Mutating a nanobody against a Streptomyces glyoxalase-like domain-containing protein

The target, a glyoxalase-like domain-containing protein from Streptomyces (possibly just one domain of it): MSASTLAALDAPLLVLRVFSAEFAHLPAPTLGISAIVPDLLELSFHDDLAGFEAWRAALGFAPESVSYHEQSGGRTRVLTAQTGYAGAQVRLLGYAEIPARDGGRSRQGAGR

The starting nanobody, numbered sequentially along the chain: EVQLVESGGGLVQAGGSLRLSCVASGIIISTRLMAWYRQPPGNERDWVATIYKSVTLSADSVKGRFTVSRDNAKNTLYLQMNSLEPEDTATYYCWDRRGRIWGQGTLVTVSS

The predicted pose of the binder on its target:
């Protein structure tokens, strides 16, 4: 039925407890758990792709399994990896902003 | 070096019970997250149940019917399966994050 109680979040909460015990030495991510996507544990790094890489390696994501896209009109690069993990979904996100300093050059292409 | 060996599968009538075992070597399971998955014929593997320390979780489809447990002295994970339905027919696998290796599995067939 509907996910109306905290128990619906048991899987990502359990996985987070495991991560806190096993990976206490790793850089701290921004953590996300939401009743809207109740099986999802999100770990995100903002302008800290070294943190993203440390967790990618620890969680065993192959480098080629990391997907890439852009948001905010190409000003933000987003790296994403996701896998099922013992009843939860674990999503690792890395956000890196591309400076917009040379806005006049952003779409010029090959001249270089 | 890590090995997980499942056993205890077989043919059982609907409504019956079966207990699966997973003997682990190369790891100590008592403080690790361990899980059961199943692969129905012609389908992808589905998560069934998870145990971490004293906490257990089960997929909604088996909640109340299947119980995961372990015997730390025997380094063995169990899945007690009650009130079996034909839809429970699958090859059952135990899983450990570090091993990333699936064993041969044990086949459970539930006849009507």
């Amino acid at each position: 039925m509907s996910a109306s109680t905290l128990a619906a979040l048991d899987a990502p909460l359990l996985v987070l407890r495991v991560f806190s015990a096993e990976f206490a030495h790793l850089p701290a991510p921004t953590l996300g758990i939401s009743a809207i996507v109740p099986d999802l544990l999100e770990l995100s790094f903002h302008d800290d792709l070294a943190g993203f890489e440390a967790w990618r390696a620890a969680l065993g994501f192959a480098p080629e399994s990391v997907s890439y896209h852009e948001q905010s009109g190409g000003r933000t690069r987003v790296l994403t990896a996701q896998t099922g993990y013992a009843g939860a979904q674990v999503r690792l996100l890395g956000y890196a902003e591309i400076p917009a300093r040379d806005g006049g050059r952003s779409r010029q292409g090959a001249g270089r | 070096e890590v090995q997980l060996v499942e056993s205890g599968g077989g043919l059982v009538q609907a409504g019956g019970s079966l207990r699966l075992s997973c003997v682990a070597s190369g790891i100590i399971i008592s403080t690790r997250l361990m899980a059961w998955y199943r692969q129905p014929p012609g389908n992808e593997r589905d998560w069934v149940a998870t145990i971490y320390k004293s906490v257990t979780l089960s997929a909604d489809s088996v909640k109340g019917r299947f119980t995961v447990s372990r015997d730390n002295a025997k380094n063995t994970l169990y899945l007690q399966m009650n009130s079996l339905e034909p839809e429970d027919t699958a090859t059952y696998y135990c899983w450990d994050r570090r091993g990333r290796i699936w064993g041969q599995g044990t086949l459970v067939t539930v006849s009507s």

All structures and effects described here come from computation, and none from experiment.

1. For the mutant with glutamate in place of the nanobody's Val55, in CDR2, the predicted affinity improves. Valine rests against Leu14 on a target helix, whereas glutamate forms a salt bridge with Arg17 on the same helix. The nanobody's Leu33 also gains contact with target Tyr85. An acid near a basic side chain probably offers more than valine's small nonpolar contact. This mutant becomes the incumbent, the best design so far and the basis for the next mutation.

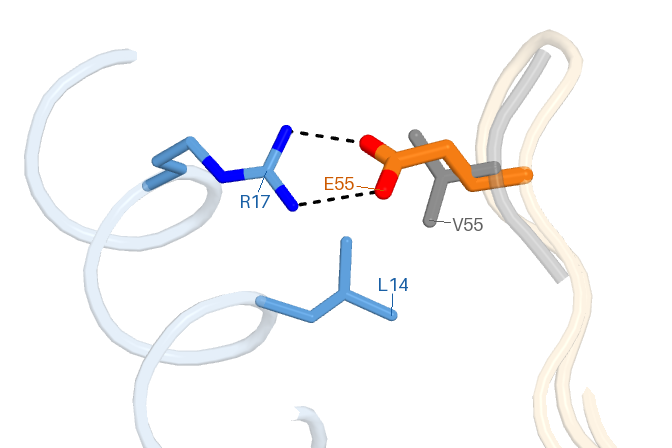
Glutamate (orange) in place of Val55 (gray), with target Leu14 and Arg17 (blue). Here and below, any dashes link polar atoms that lie close in one sampled model; some don't hold up in repeat predictions, and the text doesn't count them.

2. With leucine in place of Tyr52, also in CDR2, predicted binding is much worse. Both side chains touch target Leu14 and Val18, and the nanobody's Arg97 even gains contact with target Phe23 and a hydrogen bond to Tyr85. The contacts alone do not explain the decline, though a broad ring may cover the helix better than leucine can. Tyr52 stays.

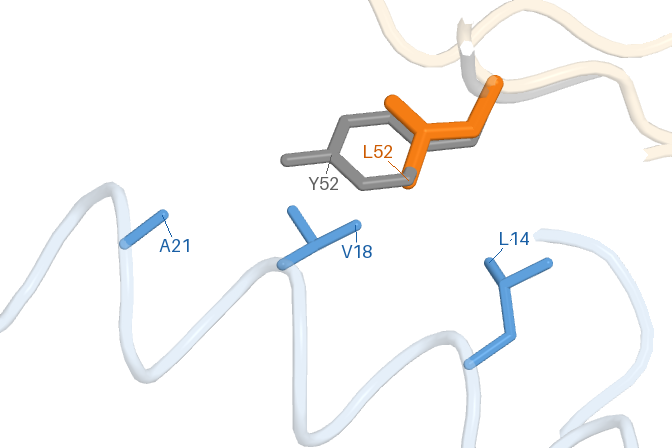
Leucine in place of Tyr52, with target Leu14, Val18 and Ala21.

3. Consider arginine in place of Thr50, in CDR2. The prediction is that it sharply reduces binding. Threonine sits against Ala86 in a target loop and hydrogen-bonds to its backbone. The mutant cannot be placed reliably on the target, so its contacts are unknown. A long, charged side chain plausibly cannot fit where a short hydroxyl-bearing one does, and the incumbent stands.

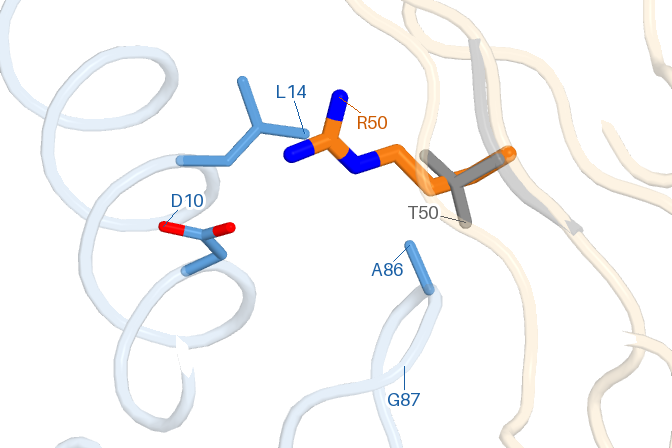
Arginine in place of Thr50, laid onto the incumbent's pose, with target Asp10, Leu14, Ala86 and Gly87.

4. Engineered into the incumbent, isoleucine in place of Glu55 loosens predicted binding. Isoleucine touches target Leu14, as the original valine does, but gives up the salt bridge with Arg17. The nanobody's Leu33 also loses contact with target Tyr85. A larger hydrophobic group seems a poor exchange for the charge pair, and glutamate is retained.

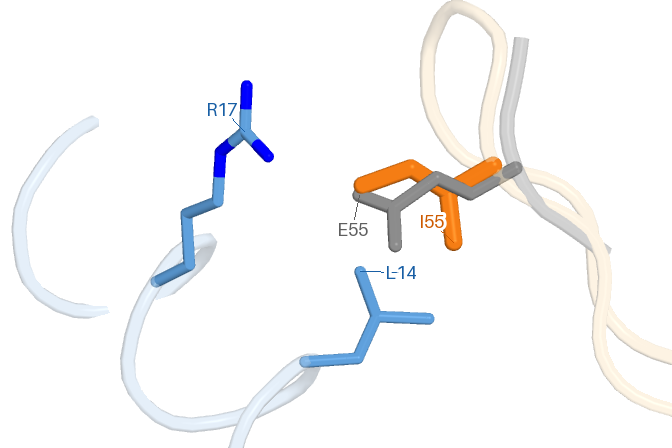
Isoleucine in place of Glu55, with target Leu14 and Arg17.

5. For the mutant with valine in place of Tyr52, the computed affinity declines steeply. Tyrosine lies across target Leu14 and Val18, but with valine no trustworthy arrangement of the complex emerges. Valine is shorter still than leucine, so the likely cause is again poor coverage of this nonpolar patch. The mutation is dropped.

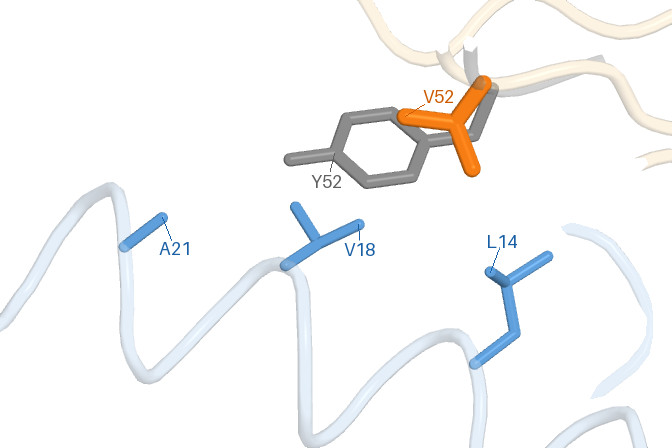
Valine in place of Tyr52, with target Leu14, Val18 and Ala21.

6. With asparagine in place of Thr31, in CDR1, predicted binding is better. Neither residue makes a lasting contact with the target, so the contacts offer no explanation. An indirect effect on the shape of the loop is possible but unproven. The new incumbent carries both Asn31 and Glu55.

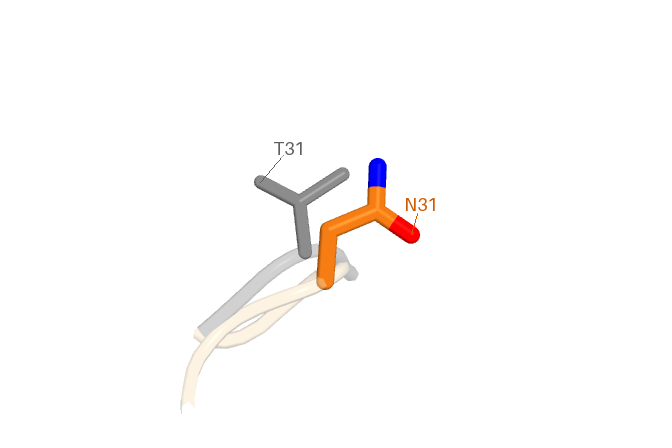
Asparagine in place of Thr31, with no target residue near enough to be drawn.

7. Consider phenylalanine in place of Arg97, in CDR3. It is predicted to reduce binding. Arginine forms a salt bridge with target Glu22, lies against Tyr85 and hydrogen-bonds to it through the nanobody's backbone. Phenylalanine makes neither polar link, although it touches target Val18, Phe19, Glu22, Phe23 and Tyr85. The nanobody's Arg98 takes over the bridge to Glu22, and its Arg100 reaches target Leu59 and the backbone of Ala58, while its Leu33 loses Tyr85. Wider contact does not pay here, perhaps because the hydrogen bond to Tyr85 matters more. The incumbent is unchanged.

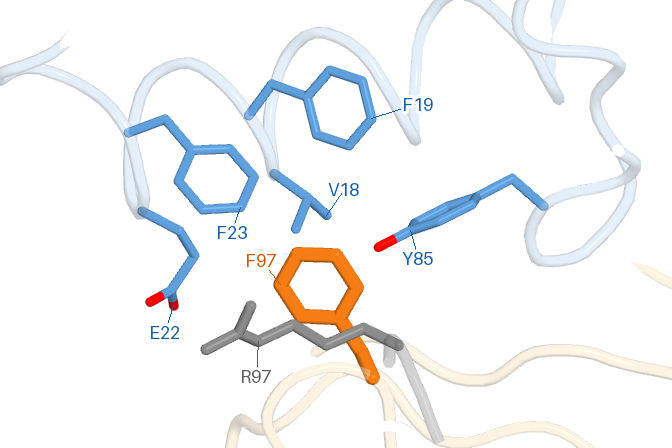
Phenylalanine in place of Arg97, with target Val18, Phe19, Glu22, Phe23 and Tyr85.

8. Introduced into the incumbent, valine in place of Thr50 greatly loosens modelled binding. Valine touches target Ala86 but makes no hydrogen bond to its backbone. The comparison is informative because the two side chains have nearly the same shape, with a methyl replacing the hydroxyl. The hydrogen bond therefore appears to be threonine's main contribution, and Thr50 is kept.

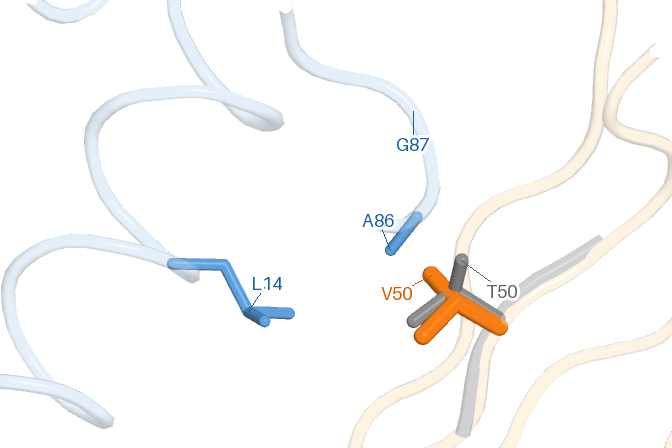
Valine in place of Thr50, with target Leu14, Ala86 and Gly87.

9. For the mutant with valine in place of Glu55, the predicted affinity falls sharply. This restores the starting residue, now alongside Asn31. Contact with target Leu14 returns and the salt bridge with Arg17 disappears. Together with the isoleucine result, this suggests that charge is what serves position 55, so the incumbent keeps its glutamate.

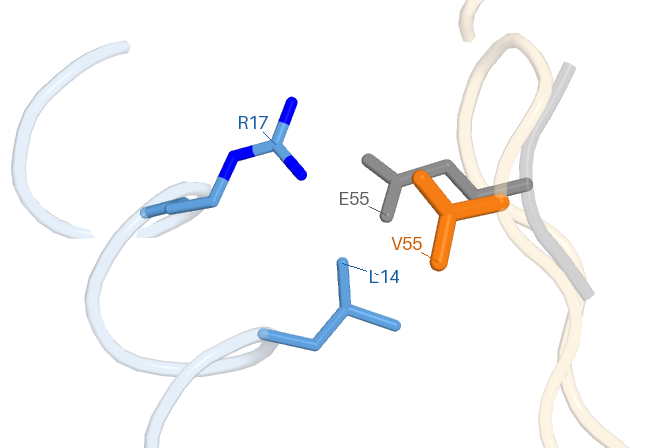
Valine in place of Glu55, with target Leu14 and Arg17.

10. With valine in place of Leu57, in CDR2, computed binding is much worse. Leucine spans Asp10, Ala11 and Leu14 on the target helix, while valine reaches only Asp10. Both are hydrophobic, so the difference probably lies in reach: valine is one carbon shorter and branches nearer the backbone. Leu57 remains.

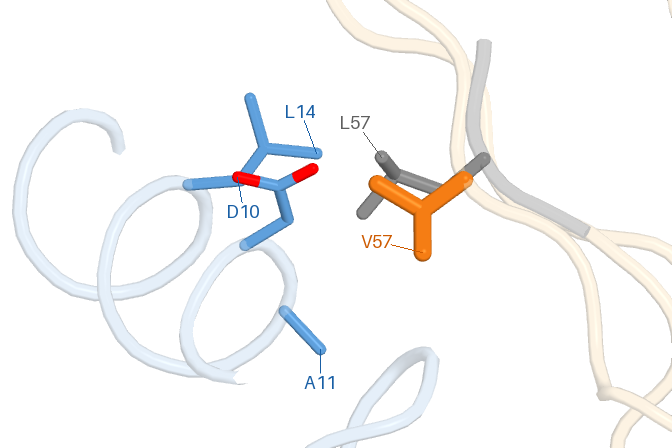
Valine in place of Leu57, with target Asp10, Ala11 and Leu14.

11. Consider aspartate in place of Tyr52. The prediction is a large reduction in binding. Aspartate still touches target Leu14 and Val18, but it presents a small, charged group to two nonpolar side chains. Shielding that charge from water is probably costly, in addition to the loss of the ring that also accompanies leucine and valine. The incumbent stands.

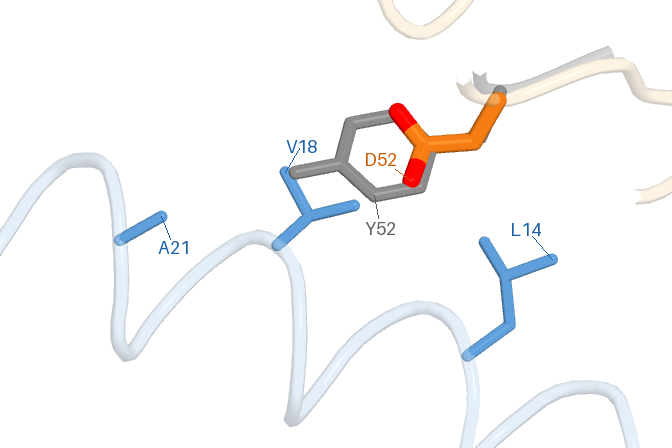
Aspartate in place of Tyr52, with target Leu14, Val18 and Ala21.

12. Built into the incumbent, phenylalanine in place of Thr50 is expected to loosen binding greatly. Threonine's hydrogen bond to the backbone of target Ala86 is unavailable to a phenyl ring, and the mutant yields no dependable model of the complex. Bulk may add to the problem, as with arginine, although valine suggests that losing the hydroxyl is damaging enough. The mutation is not kept.

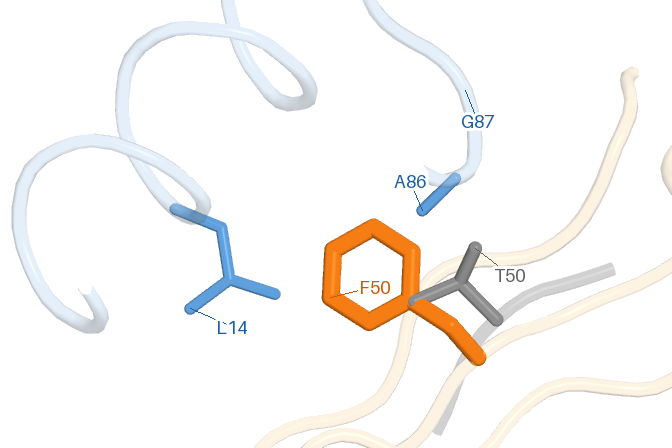
Phenylalanine in place of Thr50, with target Leu14, Ala86 and Gly87.

13. For the mutant with methionine in place of Ala35, in CDR1, the predicted affinity declines. Both residues touch target Ala86, but the surrounding contacts change. The nanobody's framework residue Tyr37 loses its hydrogen bond to the Ala86 backbone, and its CDR3 residue Trp95 loses contact with Tyr85 and Ala86. A new hydrogen bond from the nanobody's Arg97 to the backbone of target Leu59 does not compensate. The larger side chain probably holds the target loop away from these neighbors, and Ala35 stays.

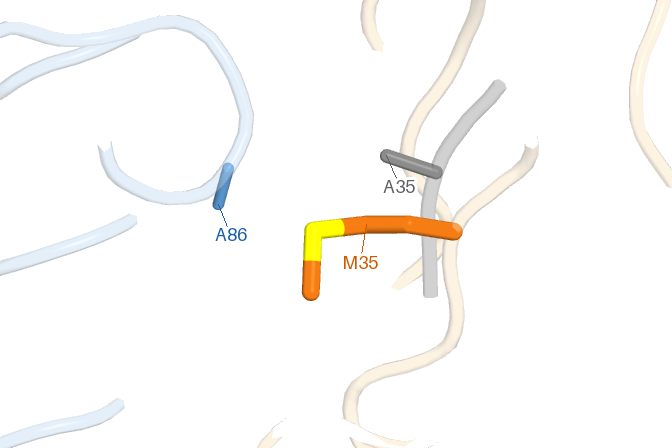
Methionine in place of Ala35, with target Ala86.

14. With tyrosine in place of Leu33, in CDR1, modelled binding is much worse. Leucine touches target Val18, Tyr85 and Ala86. Tyrosine keeps these, adds Leu14 and Val15, and hydrogen-bonds to the Tyr85 backbone. Elsewhere on the nanobody, Tyr37 comes against target Ala86 and Arg100 bonds to the backbone of target Ala58. However, Thr50 loses its hydrogen bond to Ala86, and Trp95 loses contact with that same target residue. The ring seems to gain its contacts by disturbing more valuable ones, so Leu33 is retained.

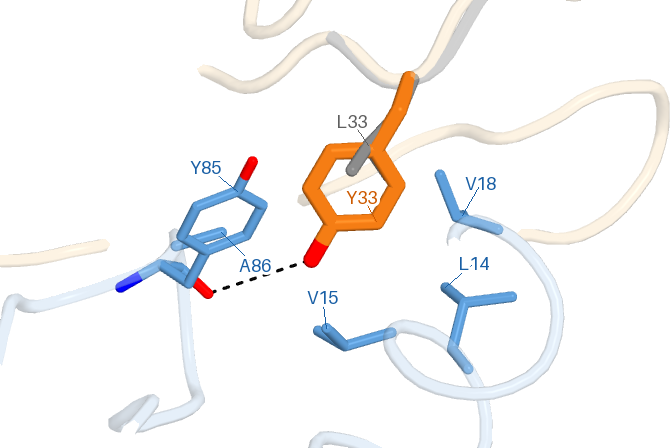
Tyrosine in place of Leu33, with target Leu14, Val15, Val18, Tyr85 and Ala86.

15. Consider valine in place of Tyr52 again, this time with Asn31 present. It is predicted to reduce binding severely. Here the complex can be modelled: valine touches target Leu14 and Val18, as tyrosine does, while the nanobody's Leu33 loses target Tyr85. Reaching the same partners is apparently not the same as covering them well. The incumbent keeps its tyrosine.

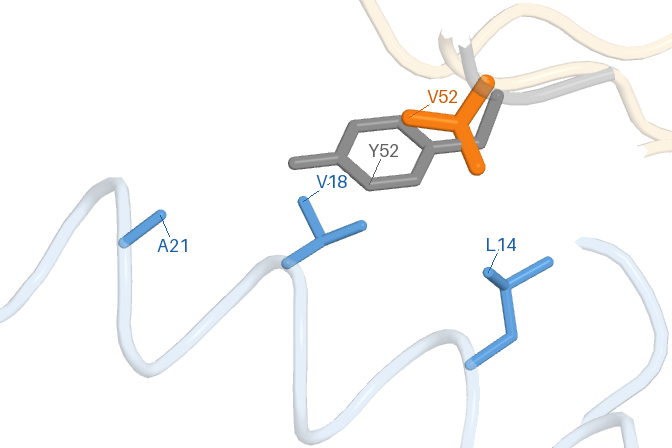
Valine in place of Tyr52, with target Leu14, Val18 and Ala21.

16. Engineered into the incumbent, isoleucine in place of Ala35 loosens predicted binding. Isoleucine keeps alanine's contact with target Ala86, but the losses match those with methionine: the nanobody's Tyr37 no longer bonds to the Ala86 backbone, and its Trp95 parts from Tyr85 and Ala86. The same pattern from a flexible side chain and a branched one points to size as the cause. Alanine remains.

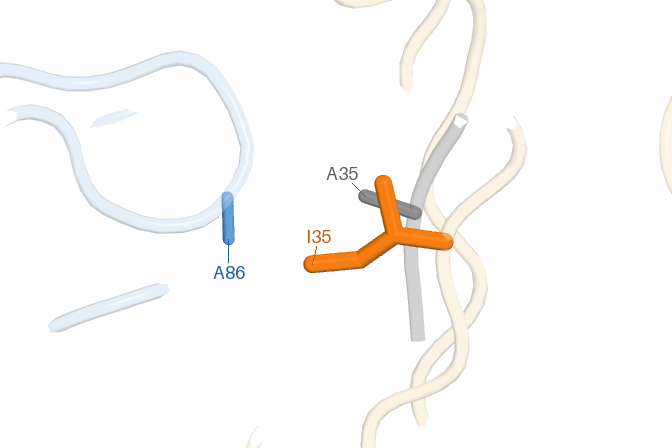
Isoleucine in place of Ala35, with target Ala86.

17. For the mutant with alanine in place of Leu57, the computed affinity drops steeply. Alanine still touches target Asp10 and Ala11 but misses Leu14, and the nanobody's Trp95 loses target Tyr85. Its Trp47 gains a hydrogen bond to the backbone of target Ala86, and its Arg98 a salt bridge with target Glu22, without making up the deficit. Alanine and valine both fall short of Leu14, which suggests that this contact is the important one. Leu57 is kept.

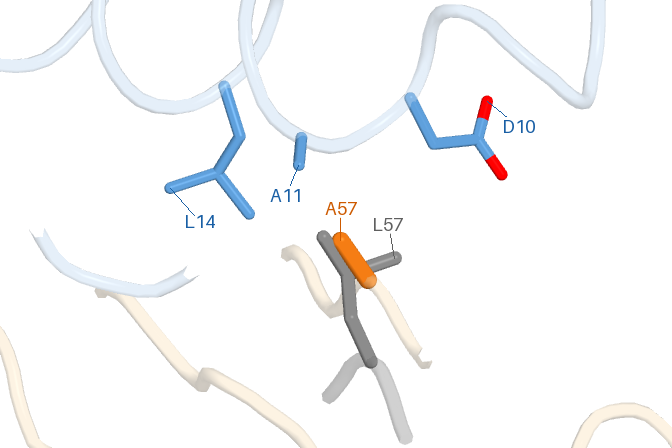
Alanine in place of Leu57, with target Asp10, Ala11 and Leu14.

18. With glutamine in place of Arg97, predicted binding is better. Glutamine gives up the salt bridge with target Glu22 but still lies against Tyr85 and hydrogen-bonds to it. The neighboring Arg98 of the nanobody now contacts Glu22 and supplies the bridge, while Leu33 loses target Tyr85. Those two shifts also occur with phenylalanine, so they cannot alone explain the gain. Glutamine's advantage may be that it keeps a hydrogen bond to Tyr85 while leaving Glu22 to Arg98. This mutant becomes the incumbent.

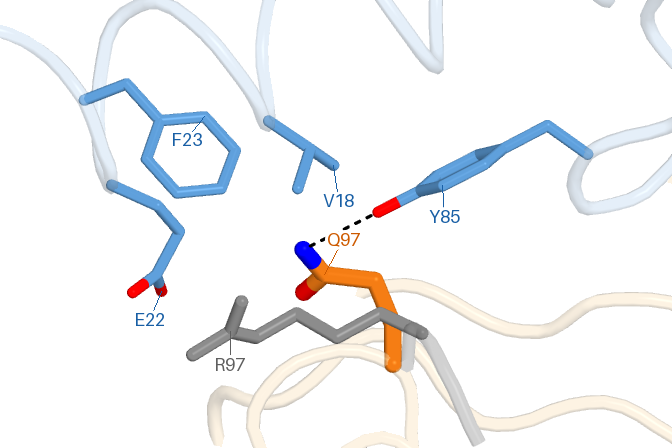
Glutamine in place of Arg97, with target Val18, Glu22, Phe23 and Tyr85.

The best design overall carries Asn31, Glu55 and Gln97. It is predicted to bind far better than the starting nanobody, and its interface is modelled with confidence.

Its sequence is: EVQLVESGGGLVQAGGSLRLSCVASGIIISNRLMAWYRQPPGNERDWVATIYKSETLSADSVKGRFTVSRDNAKNTLYLQMNSLEPEDTATYYCWDQRGRIWGQGTLVTVSS

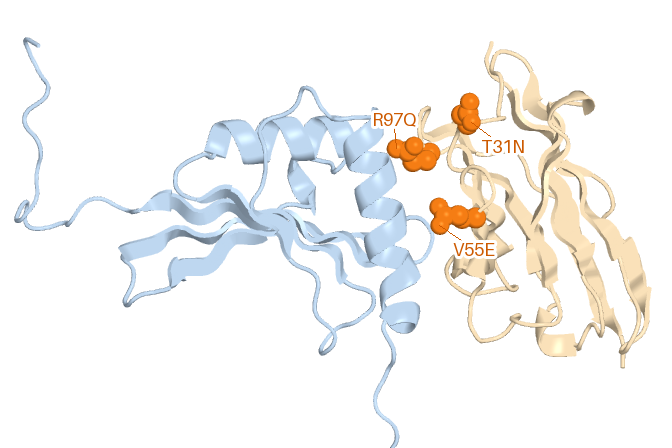
The final complex, with the target in pale blue, the nanobody in pale orange and the side chains that differ from the start as orange spheres.

Along the target helix, the predictions favor nonpolar coverage with charge pairing alongside it. The nanobody's Tyr52 covers target Leu14 and Val18, its Leu57 is long enough to reach Leu14, and its Glu55 pairs with target Arg17. Smaller side chains at 52 or 57, and hydrophobic ones at 55, are best avoided.

At the target loop around Ala86, the predictions favor a close fit with backbone hydrogen bonds. The nanobody's Tyr37, Trp47 and Thr50 all bond to the Ala86 backbone in the final model, and its Trp95 lies against Tyr85 and Ala86. Position 50 appears to need a small side chain with a hydroxyl, position 35 does best as alanine, and position 33 prefers leucine to tyrosine. Added bulk at these three positions is disfavored, even when it creates new contacts.

In CDR3, the predictions favor a neutral, polar residue at 97 that bonds to target Tyr85, with Arg98 pairing with target Glu22, over a phenyl ring that touches more of the surface. They also favor asparagine at the nanobody's position 31, for reasons the contacts do not reveal.